Target: DUF190 domain-containing protein from Methylothermaceae (the sequence may be one domain of it): MSQNHQLVRIYTLEGEAPVDDVLRFLHDEERVSGVTLIRAVAGYGDSGKLHTTALLSLSLQLPLIIEFFDTSERVAAVIPRLRERFELRHIVHWPVTVDAP
Starting design, a nanobody numbered sequentially along the chain shown: EVQLVESGGGLVQAGDSLRLSCTASGRTFGLRFMAWFRQAPGKEREFVSVIRVSRGKTDYADSVRGRFSISADSAKNTVYLQMNSLKPEDTAVYYCAVASYLDPDGRVSQGSVVHWGQGTQVTVSS

Backbone model:
């Protein structure tokens, strides 16, 4: 069946990536079917520096995940365009089964 | 936050060369889009050049292509603009900038700039 799908997660930090611009790009230009922004309470990446709300209510760099899914063909087209427009570190994607309505 | 300090401006004659420098603070220099803009008296600030530091990929406004060259030295957190064959029309305040994304043409609009330097004056006399 040609309806294979991929789930994509972009791992970033609040304040590091231009999240609103990425969301706008995905919605207005790429027209992906849906995007979810997930704000984490703690995490770390390549630097090993822990990012957490535990120290300050004003944590400026909480971990963020921008998540969407679409057909494998669409995802294969979107990822290179994302990387050309934005400097994004970790884009993770994997096959998923979507139980369509 | 990120601070940008330009240097190297001055008064030169048409046909001369000049190299601008911009030193950036912060630990993410290698992940940045570094750009130069310029603003002549009475005109809007305009894009001059961009470098995607991670890949060394460059682009230029048509008016400077072939005459100006942008480069980066990540060991010094510094971006350079080499300006050759200068013309009186190049007279402007030159601004270093950090952009968060590129436009579809691979250049930088003002709307994507997140940090500006204070600017350095370049004056080209005939």
């Amino acid at each position: 069946m040609s309806q294979n799908h991929q789930l994509v997660r972009i791992y970033t930090l609040e304040g590091e990536a231009p999240v609103d611009d990425v969301l706008r790009f995905l919605h207005d230009e790429e027209r992906v079917s849906g995007v979810t922004l997930i704000r984490a309470v703690a995490g770390y990446g390549d630097s090993g520096k822990l990012h957490t709300t535990a120290l300050l209510s004003l944590s400026l760099q909480l971990p963020l995940i921008i998540e969407f899914f679409d057909t494998s063909e669409r995802v294969a087209a979107v990822i290179p365009r994302l990387r050309e427009r934005f400097e994004l570190r970790h884009i993770v994607h994997w096959p998923v089964t979507v139980d369509a309505p | 936050e990120v601070q940008l300090v330009e240097s190297g401006g001055g008064l030169v004659q048409a046909g001369d060369s000049l190299r601008l420098s911009c030193t950036a603070s912060g630990r993410t220099f290698g992940l940045r889009f570094m750009a130069w803009f310029r603003q002549a008296p009475g005109k809007e600030r305009e894009f001059v050049s961009v470098i995607r530091v991670s890949r060394g990929k460059t682009d230029y406004a048509d008016s400077v292509r072939g005459r100006f060259s942008i480069s980066a030295d990540s060991a010094k957190n510094t971006v350079y603009l080499q300006m050759n064959s200068l013309k009186p029309e190049d007279t402007a305040v030159y601004y270093c900038a950090v952009a968060s994304y590129l436009d579809p043409d691979g250049r930088v609009s003002q709307g994507s700039v997140v940090h500006w330097g204070q600017g350095t004056q370049v004056t080209v006399s005939s």
Every structure and every effect on binding described here is computed by a prediction model; none was measured in a laboratory.

### Variant 1: S54K, S100K, Y101F

Problem. The starting design is the parent. In its CDR2, Ser54 hydrogen-bonds to the target's Glu87. In CDR3, Ser100 rests against the target's Pro18, and Tyr101 lies against Asp21 and Phe86. Two serines become lysines, and the tyrosine loses its hydroxyl. Does the complex hold?

Solution. The combination is predicted to destabilize the complex strongly, so the parent stays. The model finds no pose it can trust, so there are no new contacts to read. Nothing here shows which mutation is at fault, or why.

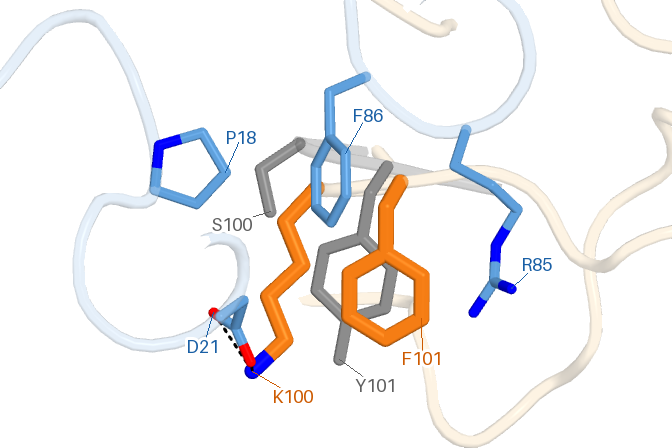
Close-up of S100K and Y101F near the target's Pro18, Asp21, Arg85 and Phe86, with the old side chains in gray, the new ones in orange and the target in blue. The close-ups each come from a single predicted structure, whose polar contacts are dashed; the discussion ignores those that don't recur across predictions.

### Variant 2: R32S, S54K, Y101F

Problem. The parent is still the starting design. Its Arg32, in CDR1, makes no lasting contact with the target, while Ser54 bonds to Glu87 and Tyr101 covers Asp21 and Phe86. What happens when Arg32 is shortened to serine alongside S54K and Y101F?

Solution. Binding is predicted to be about as likely as before, and the parent is kept. Ser32 now touches the target's Glu87, which Lys54 only grazes, and Phe101 keeps the tyrosine's contacts. Elsewhere, the binder's Phe29 reaches Glu16, but its Arg55 comes near the target's Arg83, a pairing of like charges. These small gains and losses may roughly cancel.

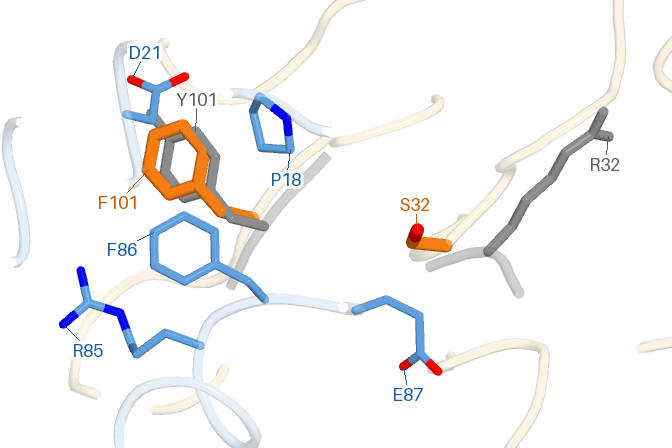
Close-up of Y101F and R32S with the target's Pro18, Asp21, Arg85, Phe86 and Glu87.

### Variant 3: R32S, Y101F

Problem. This is the previous combination without S54K, set against the same parent. Arg32 has no steady partner on the target, and Tyr101 lies on Asp21 and Phe86. Does leaving Ser54 in place matter?

Solution. The model again sees no clear change, and the parent remains. Ser32 finds no lasting contact, while Phe101 sits against Asp21 and Phe86 as the tyrosine did. The aromatic ring, rather than the hydroxyl, probably supplies most of that contact. Since both combinations come out level, S54K has no visible effect in this setting.

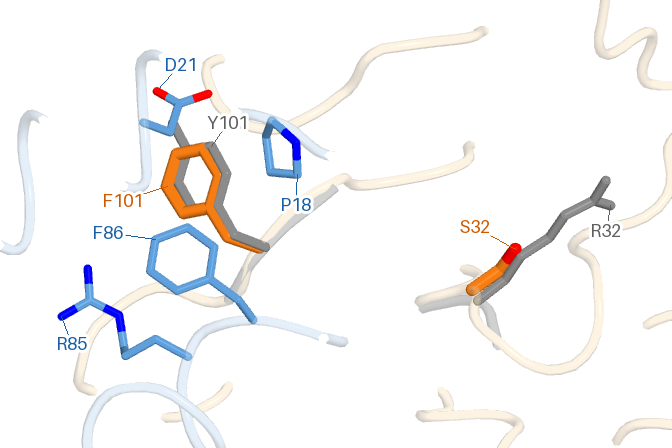
Close-up of Y101F and R32S beside the target's Pro18, Asp21, Arg85 and Phe86.

### Variant 4: S100D, Y101T

Problem. In the parent, Ser100 touches the target's Pro18 and Tyr101 covers Asp21 and Phe86. The mutations put a negative charge at 100 and a small, ringless side chain at 101. Can the tip of CDR3 still hold on?

Solution. A large predicted loss follows, and the parent is unchanged. No reliable pose emerges. Threonine has no aromatic ring to lay against Phe86, which may be part of the reason, though the two mutations are not separated.

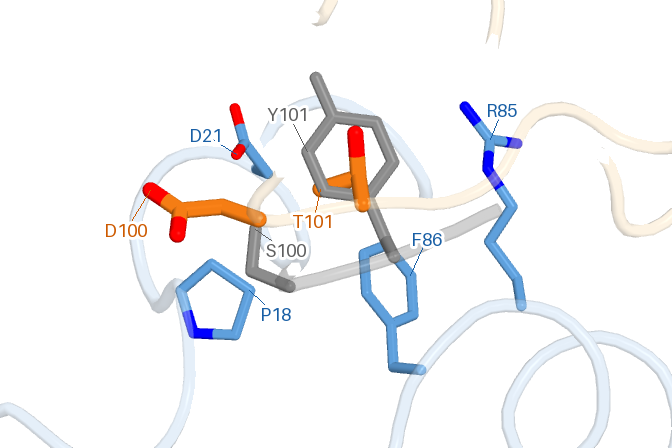
Close-up of Y101T and S100D with the target's Pro18, Asp21, Arg85 and Phe86.

### Variant 5: R27L, R32S, S100K

Problem. Arg27 and Arg32, both in CDR1, make no steady contact with the target, and Ser100 touches only Pro18. Two positive charges leave CDR1 while one arrives in CDR3. Where does that leave the complex?

Solution. This variant is predicted to stabilize the complex plainly, and it becomes the new parent. Leu27 and Ser32 still touch nothing lastingly, but Lys100 lies against Pro18 and Asp21 and forms a salt bridge with Asp21. That pairing of opposite charges is the likeliest source of the gain, although the three mutations were made together.

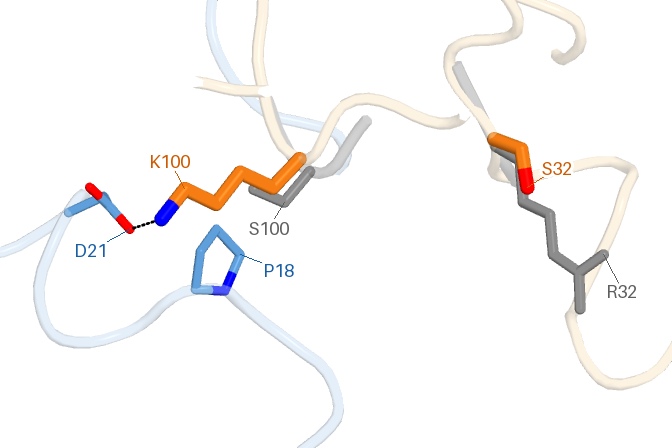
Close-up of S100K and R32S with the target's Pro18 and Asp21.

### Variant 6: D103Y, P104V

Problem. Farther along CDR3, the parent's Asp103 only grazes the target's Arg85, while Pro104 rests against it. A large aromatic replaces the acid, and valine replaces the proline. Is this stretch tolerant?

Solution. By the model, the variant is much less likely to bind, so the parent carries on. The predicted pose is too uncertain to show new contacts. Tyr103 gives up a negative charge close to Arg85, which may contribute, but the loss cannot be assigned to either mutation.

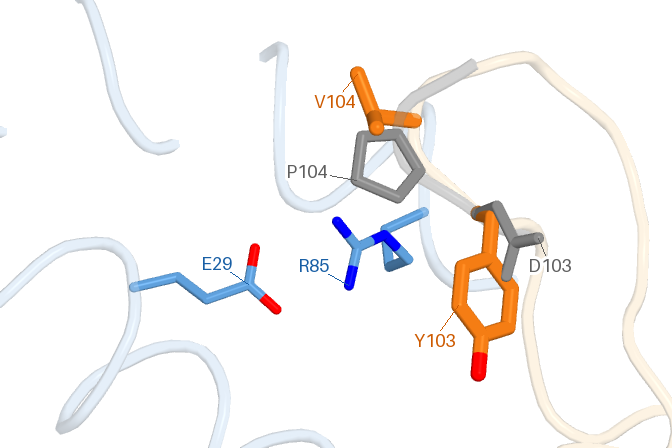
Close-up of P104V and D103Y with the target's Glu29 and Arg85.

### Variant 7: L31N, K100F

Problem. The parent's Leu31, in CDR1, lies against the target's Glu87, and Lys100 pairs with Asp21 while touching Pro18. Asparagine makes position 31 polar; phenylalanine makes position 100 aromatic and uncharged. Is bulk at 100 a fair trade for charge?

Solution. The pair is predicted to destabilize the complex severely, and the parent is retained. No dependable arrangement survives. Phenylalanine cannot form a salt bridge with Asp21, a plausible part of the loss, with L31N a possible partner in it.

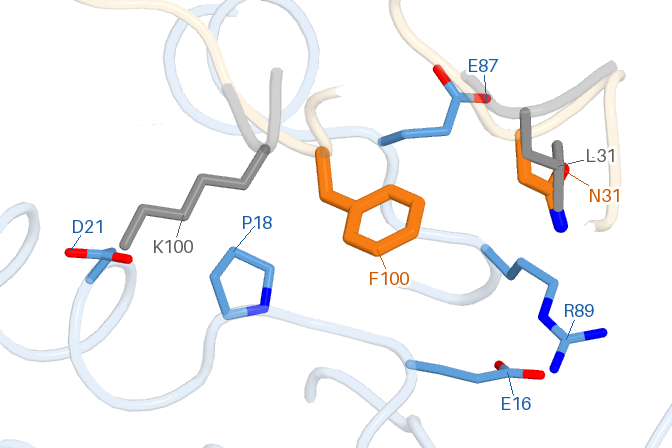
Close-up of K100F and L31N with the target's Glu16, Pro18, Asp21, Glu87 and Arg89.

### Variant 8: K100S, Q110K

Problem. Here position 100 returns to serine, giving up the lysine that pairs with Asp21. Gln110, also in CDR3, has no steady contact and becomes lysine. How much does the parent depend on Lys100?

Solution. There is a plain predicted loss, so Lys100 stays with the parent. Ser100 still touches Pro18 and hydrogen-bonds to Asp21, while Lys110 finds no partner. A neutral hydrogen bond in place of a salt bridge may explain the drop, if Q110K is as idle as it looks.

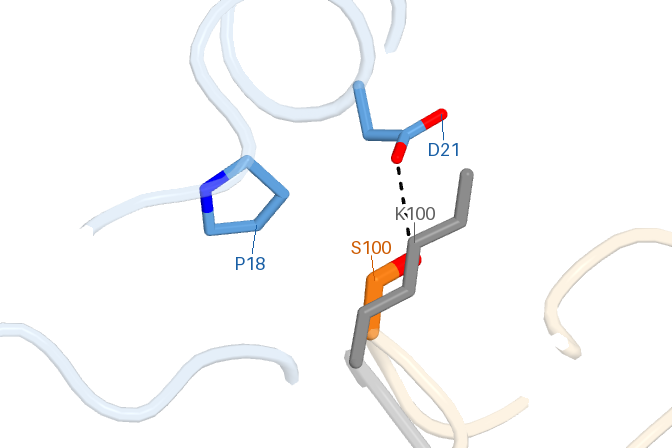
Close-up of K100S with the target's Pro18 and Asp21.

### Variant 9: L31S, R52N, D103G

Problem. The parent's Arg52, in CDR2, hydrogen-bonds through its side chain to the backbone of the target's Arg83, Glu84 and Phe86, and forms a salt bridge with Glu87. Leu31 also touches Glu87, and Asp103 grazes Arg85. What if all three are cut down?

Solution. The predicted loss is large, and the parent stands. The model offers no credible pose. Asparagine is shorter than arginine and carries no charge for Glu87, so R52N is a reasonable suspect, though not an isolated one.

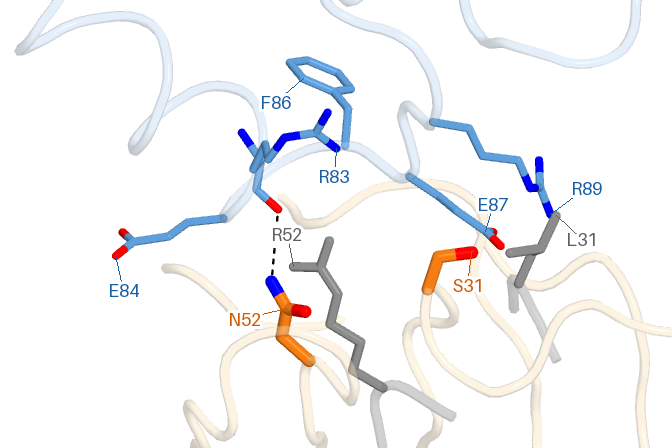
Close-up of R52N and L31S with the target's Arg83, Glu84, Phe86, Glu87 and Arg89.

### Variant 10: L31F, Y101G

Problem. Leu31 touches the target's Glu87, and Tyr101 covers Asp21 and Phe86. One mutation enlarges the CDR1 side chain; the other removes the CDR3 side chain entirely. Can the first make up for the second?

Solution. Binding becomes far less likely, by the model, and the parent does not change. The pose cannot be trusted. Glycine leaves nothing to cover Phe86, which probably hurts; whether Phe31 helps or harms remains unknown.

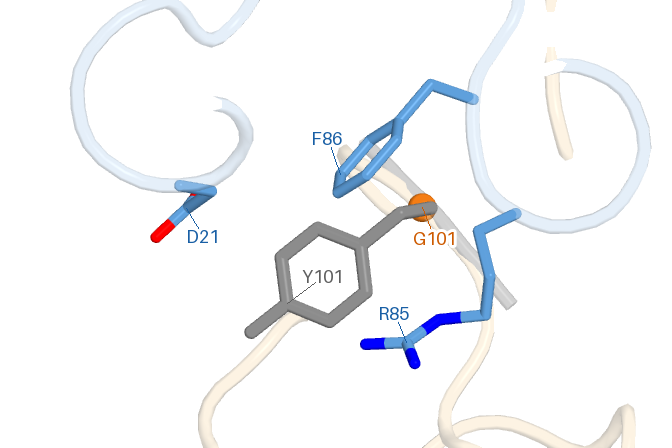
Close-up of Y101G with the target's Asp21, Arg85 and Phe86.

### Variant 11: Y101F, V114S

Problem. Tyr101 lies on the target's Asp21 and Phe86, and Val114, late in CDR3, touches nothing steadily. The ring at 101 stays but loses its hydroxyl, and position 114 becomes small and polar. Does either change register?

Solution. The complex is predicted to be plainly more stable, and this variant becomes the parent. Phe101 keeps the same partners, and Ser114 has none. Leu31 now also touches Arg89, while Lys100 no longer lies against Asp21 but keeps its salt bridge. The contacts do not clearly explain the gain, especially as Y101F made no visible difference beside R32S earlier.

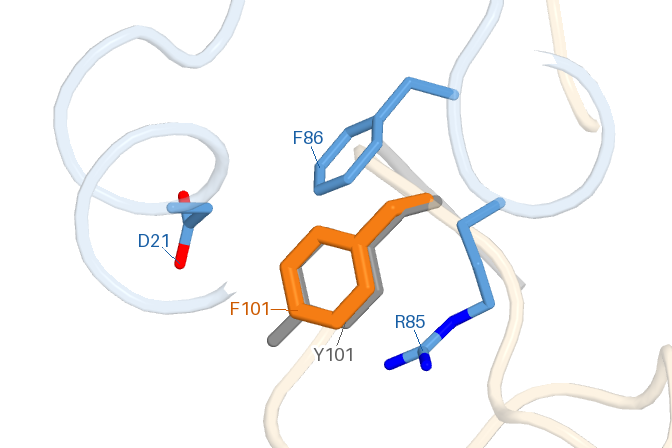
Close-up of Y101F with the target's Asp21, Arg85 and Phe86.

### Variant 12: S54H, R55Y

Problem. In the parent's CDR2, Ser54 hydrogen-bonds to the target's Glu87, and Arg55 forms a salt bridge with Glu84. Both residues become aromatic. Do rings suit this acidic edge?

Solution. The model predicts a severe loss, leaving the parent as it was. No firm pose is available. Tyrosine cannot replace arginine's positive charge opposite Glu84, which may matter here, but S54H is an equal suspect.

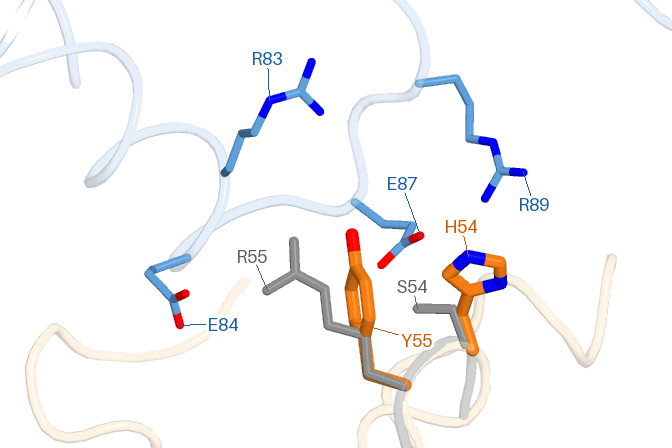
Close-up of R55Y and S54H, laid onto the earlier design's pose, with the target's Arg83, Glu84, Glu87 and Arg89.

### Variant 13: F101Y, L102F

Problem. The parent's Phe101 lies against the target's Asp21 and Phe86. Its neighbor Leu102 pairs with Arg85 through backbone hydrogen bonds. The hydroxyl returns at 101, and 102 gains a ring. Is the backbone pairing enough?

Solution. The variant is predicted to destabilize the complex strongly, and the parent is kept. Tyr101 still covers Asp21 and Phe86 and adds Arg85, while Phe102 keeps only part of the backbone bonding. That partial loss could contribute, but the contacts do not account for so large a drop.

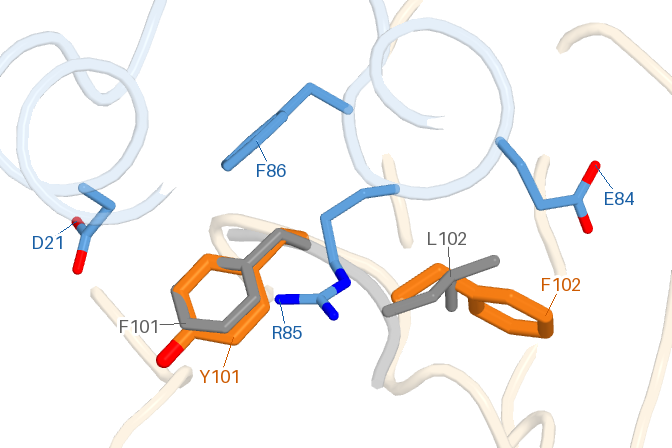
Close-up of F101Y and L102F with the target's Asp21, Glu84, Arg85 and Phe86.

### Variant 14: F101L, D103E

Problem. Phe101 lies on the target's Asp21 and Phe86, and Asp103 grazes Arg85. Leucine keeps 101 greasy but without a ring; glutamate keeps the charge at 103 on a longer side chain. Is greasiness enough?

Solution. A plain predicted loss results, so Phe101 and Asp103 remain in the parent. Leu101 touches Phe86 and Arg85 but loses Asp21, and Glu103 still only grazes Arg85. Lys100 leans on Asp21 but also nears the target's Arg24, a like charge. The missing aromatic ring is a likely contributor.

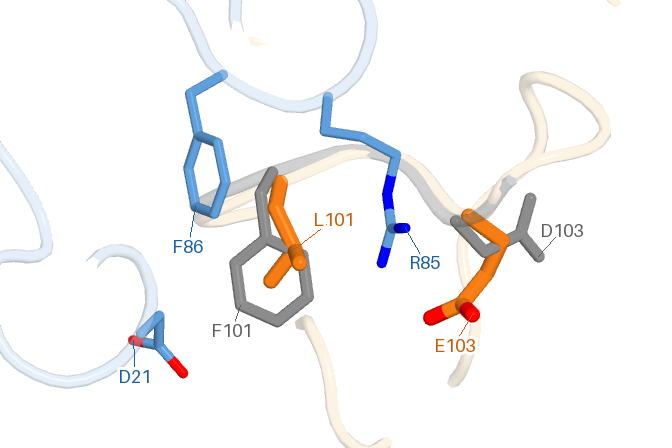
Close-up of F101L and D103E with the target's Asp21, Arg85 and Phe86.

### Variant 15: K100D, L102F, P104I

Problem. Lys100 pairs with the target's Asp21 and touches Pro18, Leu102 bonds to Arg85 through its backbone, and Pro104 rests on Arg85. The charge at 100 is reversed, and both neighbors grow bulkier. What remains of the CDR3 grip?

Solution. By the model, very little: binding is much less likely, and the parent persists. No pose is dependable. Asp100 would set a negative charge against Asp21, so repulsion may contribute, alongside unknown effects of the other two mutations.

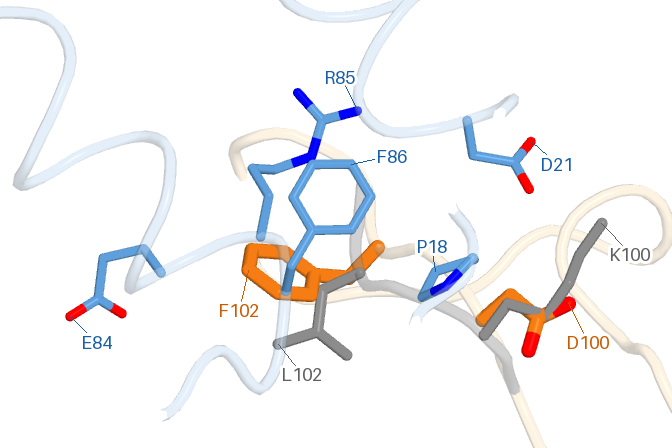
Close-up of L102F and K100D, laid onto the earlier design's pose, with the target's Pro18, Asp21, Glu84, Arg85 and Phe86.

### Variant 16: L31V, S54K

Problem. The parent's Leu31 touches the target's Glu87 and Arg89, and Ser54 hydrogen-bonds to Glu87. Valine is a shorter greasy side chain, and lysine brings a positive charge toward an acid. Are the old contacts worth more?

Solution. The variant is predicted to be plainly more stable and becomes the parent. Yet Val31 makes no lasting contact, Lys54 only grazes Glu87, and Arg55 loses its salt bridge with Glu84. In exchange, the binder's Phe29 settles against Leu13, Gly15 and Glu16. This added greasy contact may outweigh the losses.

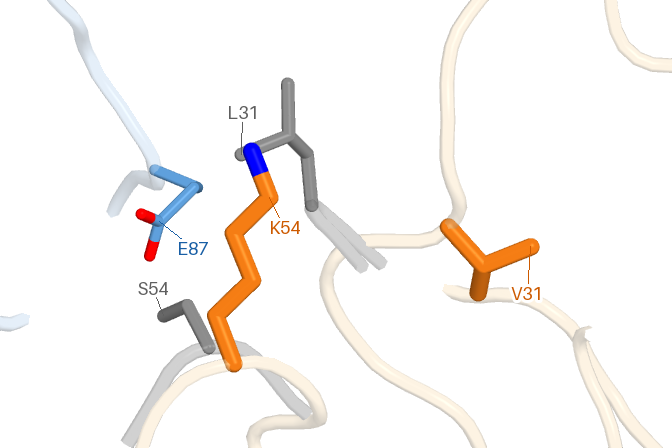
Close-up of L31V and S54K, with the old binder laid onto the new pose, beside the target's Glu87.

### Variant 17: F29T, P104Y

Problem. The parent's Phe29, in CDR1, now lies against the target's Leu13, Gly15, Glu16 and Gln61, while Pro104 rests on Arg85. Threonine is small and polar; tyrosine is large and aromatic. Can both ends of the interface absorb the change?

Solution. The predicted loss is large, and the parent stands. The model gives no usable pose. Threonine lacks the greasy ring that meets Leu13, a likely part of the problem, though P104Y may share the blame.

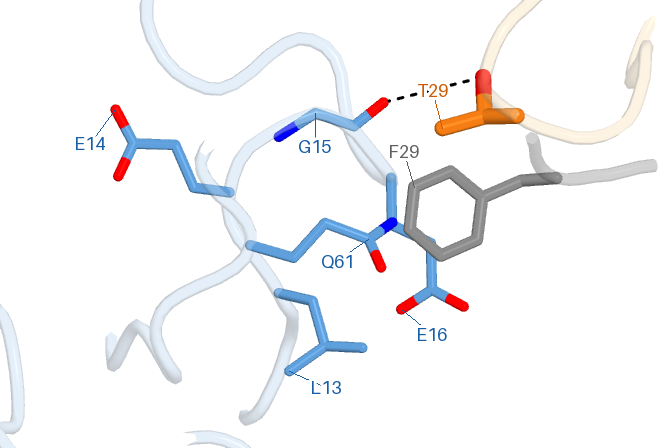
Close-up of F29T with the target's Leu13, Glu14, Gly15, Glu16 and Gln61.

### The resulting design

The best design is the parent left standing, which carries R27L, L31V, R32S, S54K, S100K, Y101F and V114S. It shows a large predicted gain over the start, with moderate confidence in its interface: EVQLVESGGGLVQAGDSLRLSCTASGLTFGVSFMAWFRQAPGKEREFVSVIRVKRGKTDYADSVRGRFSISADSAKNTVYLQMNSLKPEDTAVYYCAVAKFLDPDGRVSQGSVSHWGQGTQVTVSS

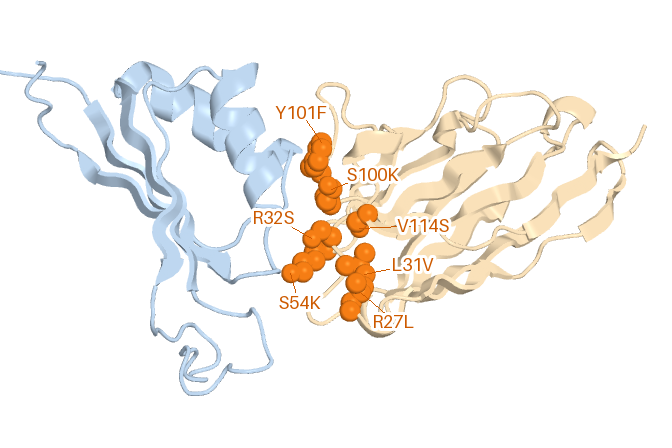
The whole final complex, with the target in pale blue, the binder in pale orange and the side chains that differ from the start as orange spheres.

### What this target wants from a binder

The predictions favor an aromatic ring at 101 over the target's Asp21 and Phe86. Phenylalanine and tyrosine both keep that contact, while threonine, glycine and leucine all appear in losing combinations. At 100, they favor a positive charge facing Asp21; serine is weaker, and aspartate and phenylalanine fare badly in company.

Arg52 is best kept for Glu87 and the nearby backbone, as is Phe29 for the greasy patch around Leu13. Leu102 and Pro104, which meet Arg85, are also safer untouched, and so is Asp103, though no mutation there was tested alone. Position 31 seems to need no contact of its own: valine serves, while asparagine, serine and phenylalanine appear only in failed combinations. Lysine is tolerated at 54.

One caution remains. S54K, S100K and Y101F fail together in the starting design, yet all three sit in the final one. The predictions therefore favor judging a mutation in its context, not by its chemistry alone.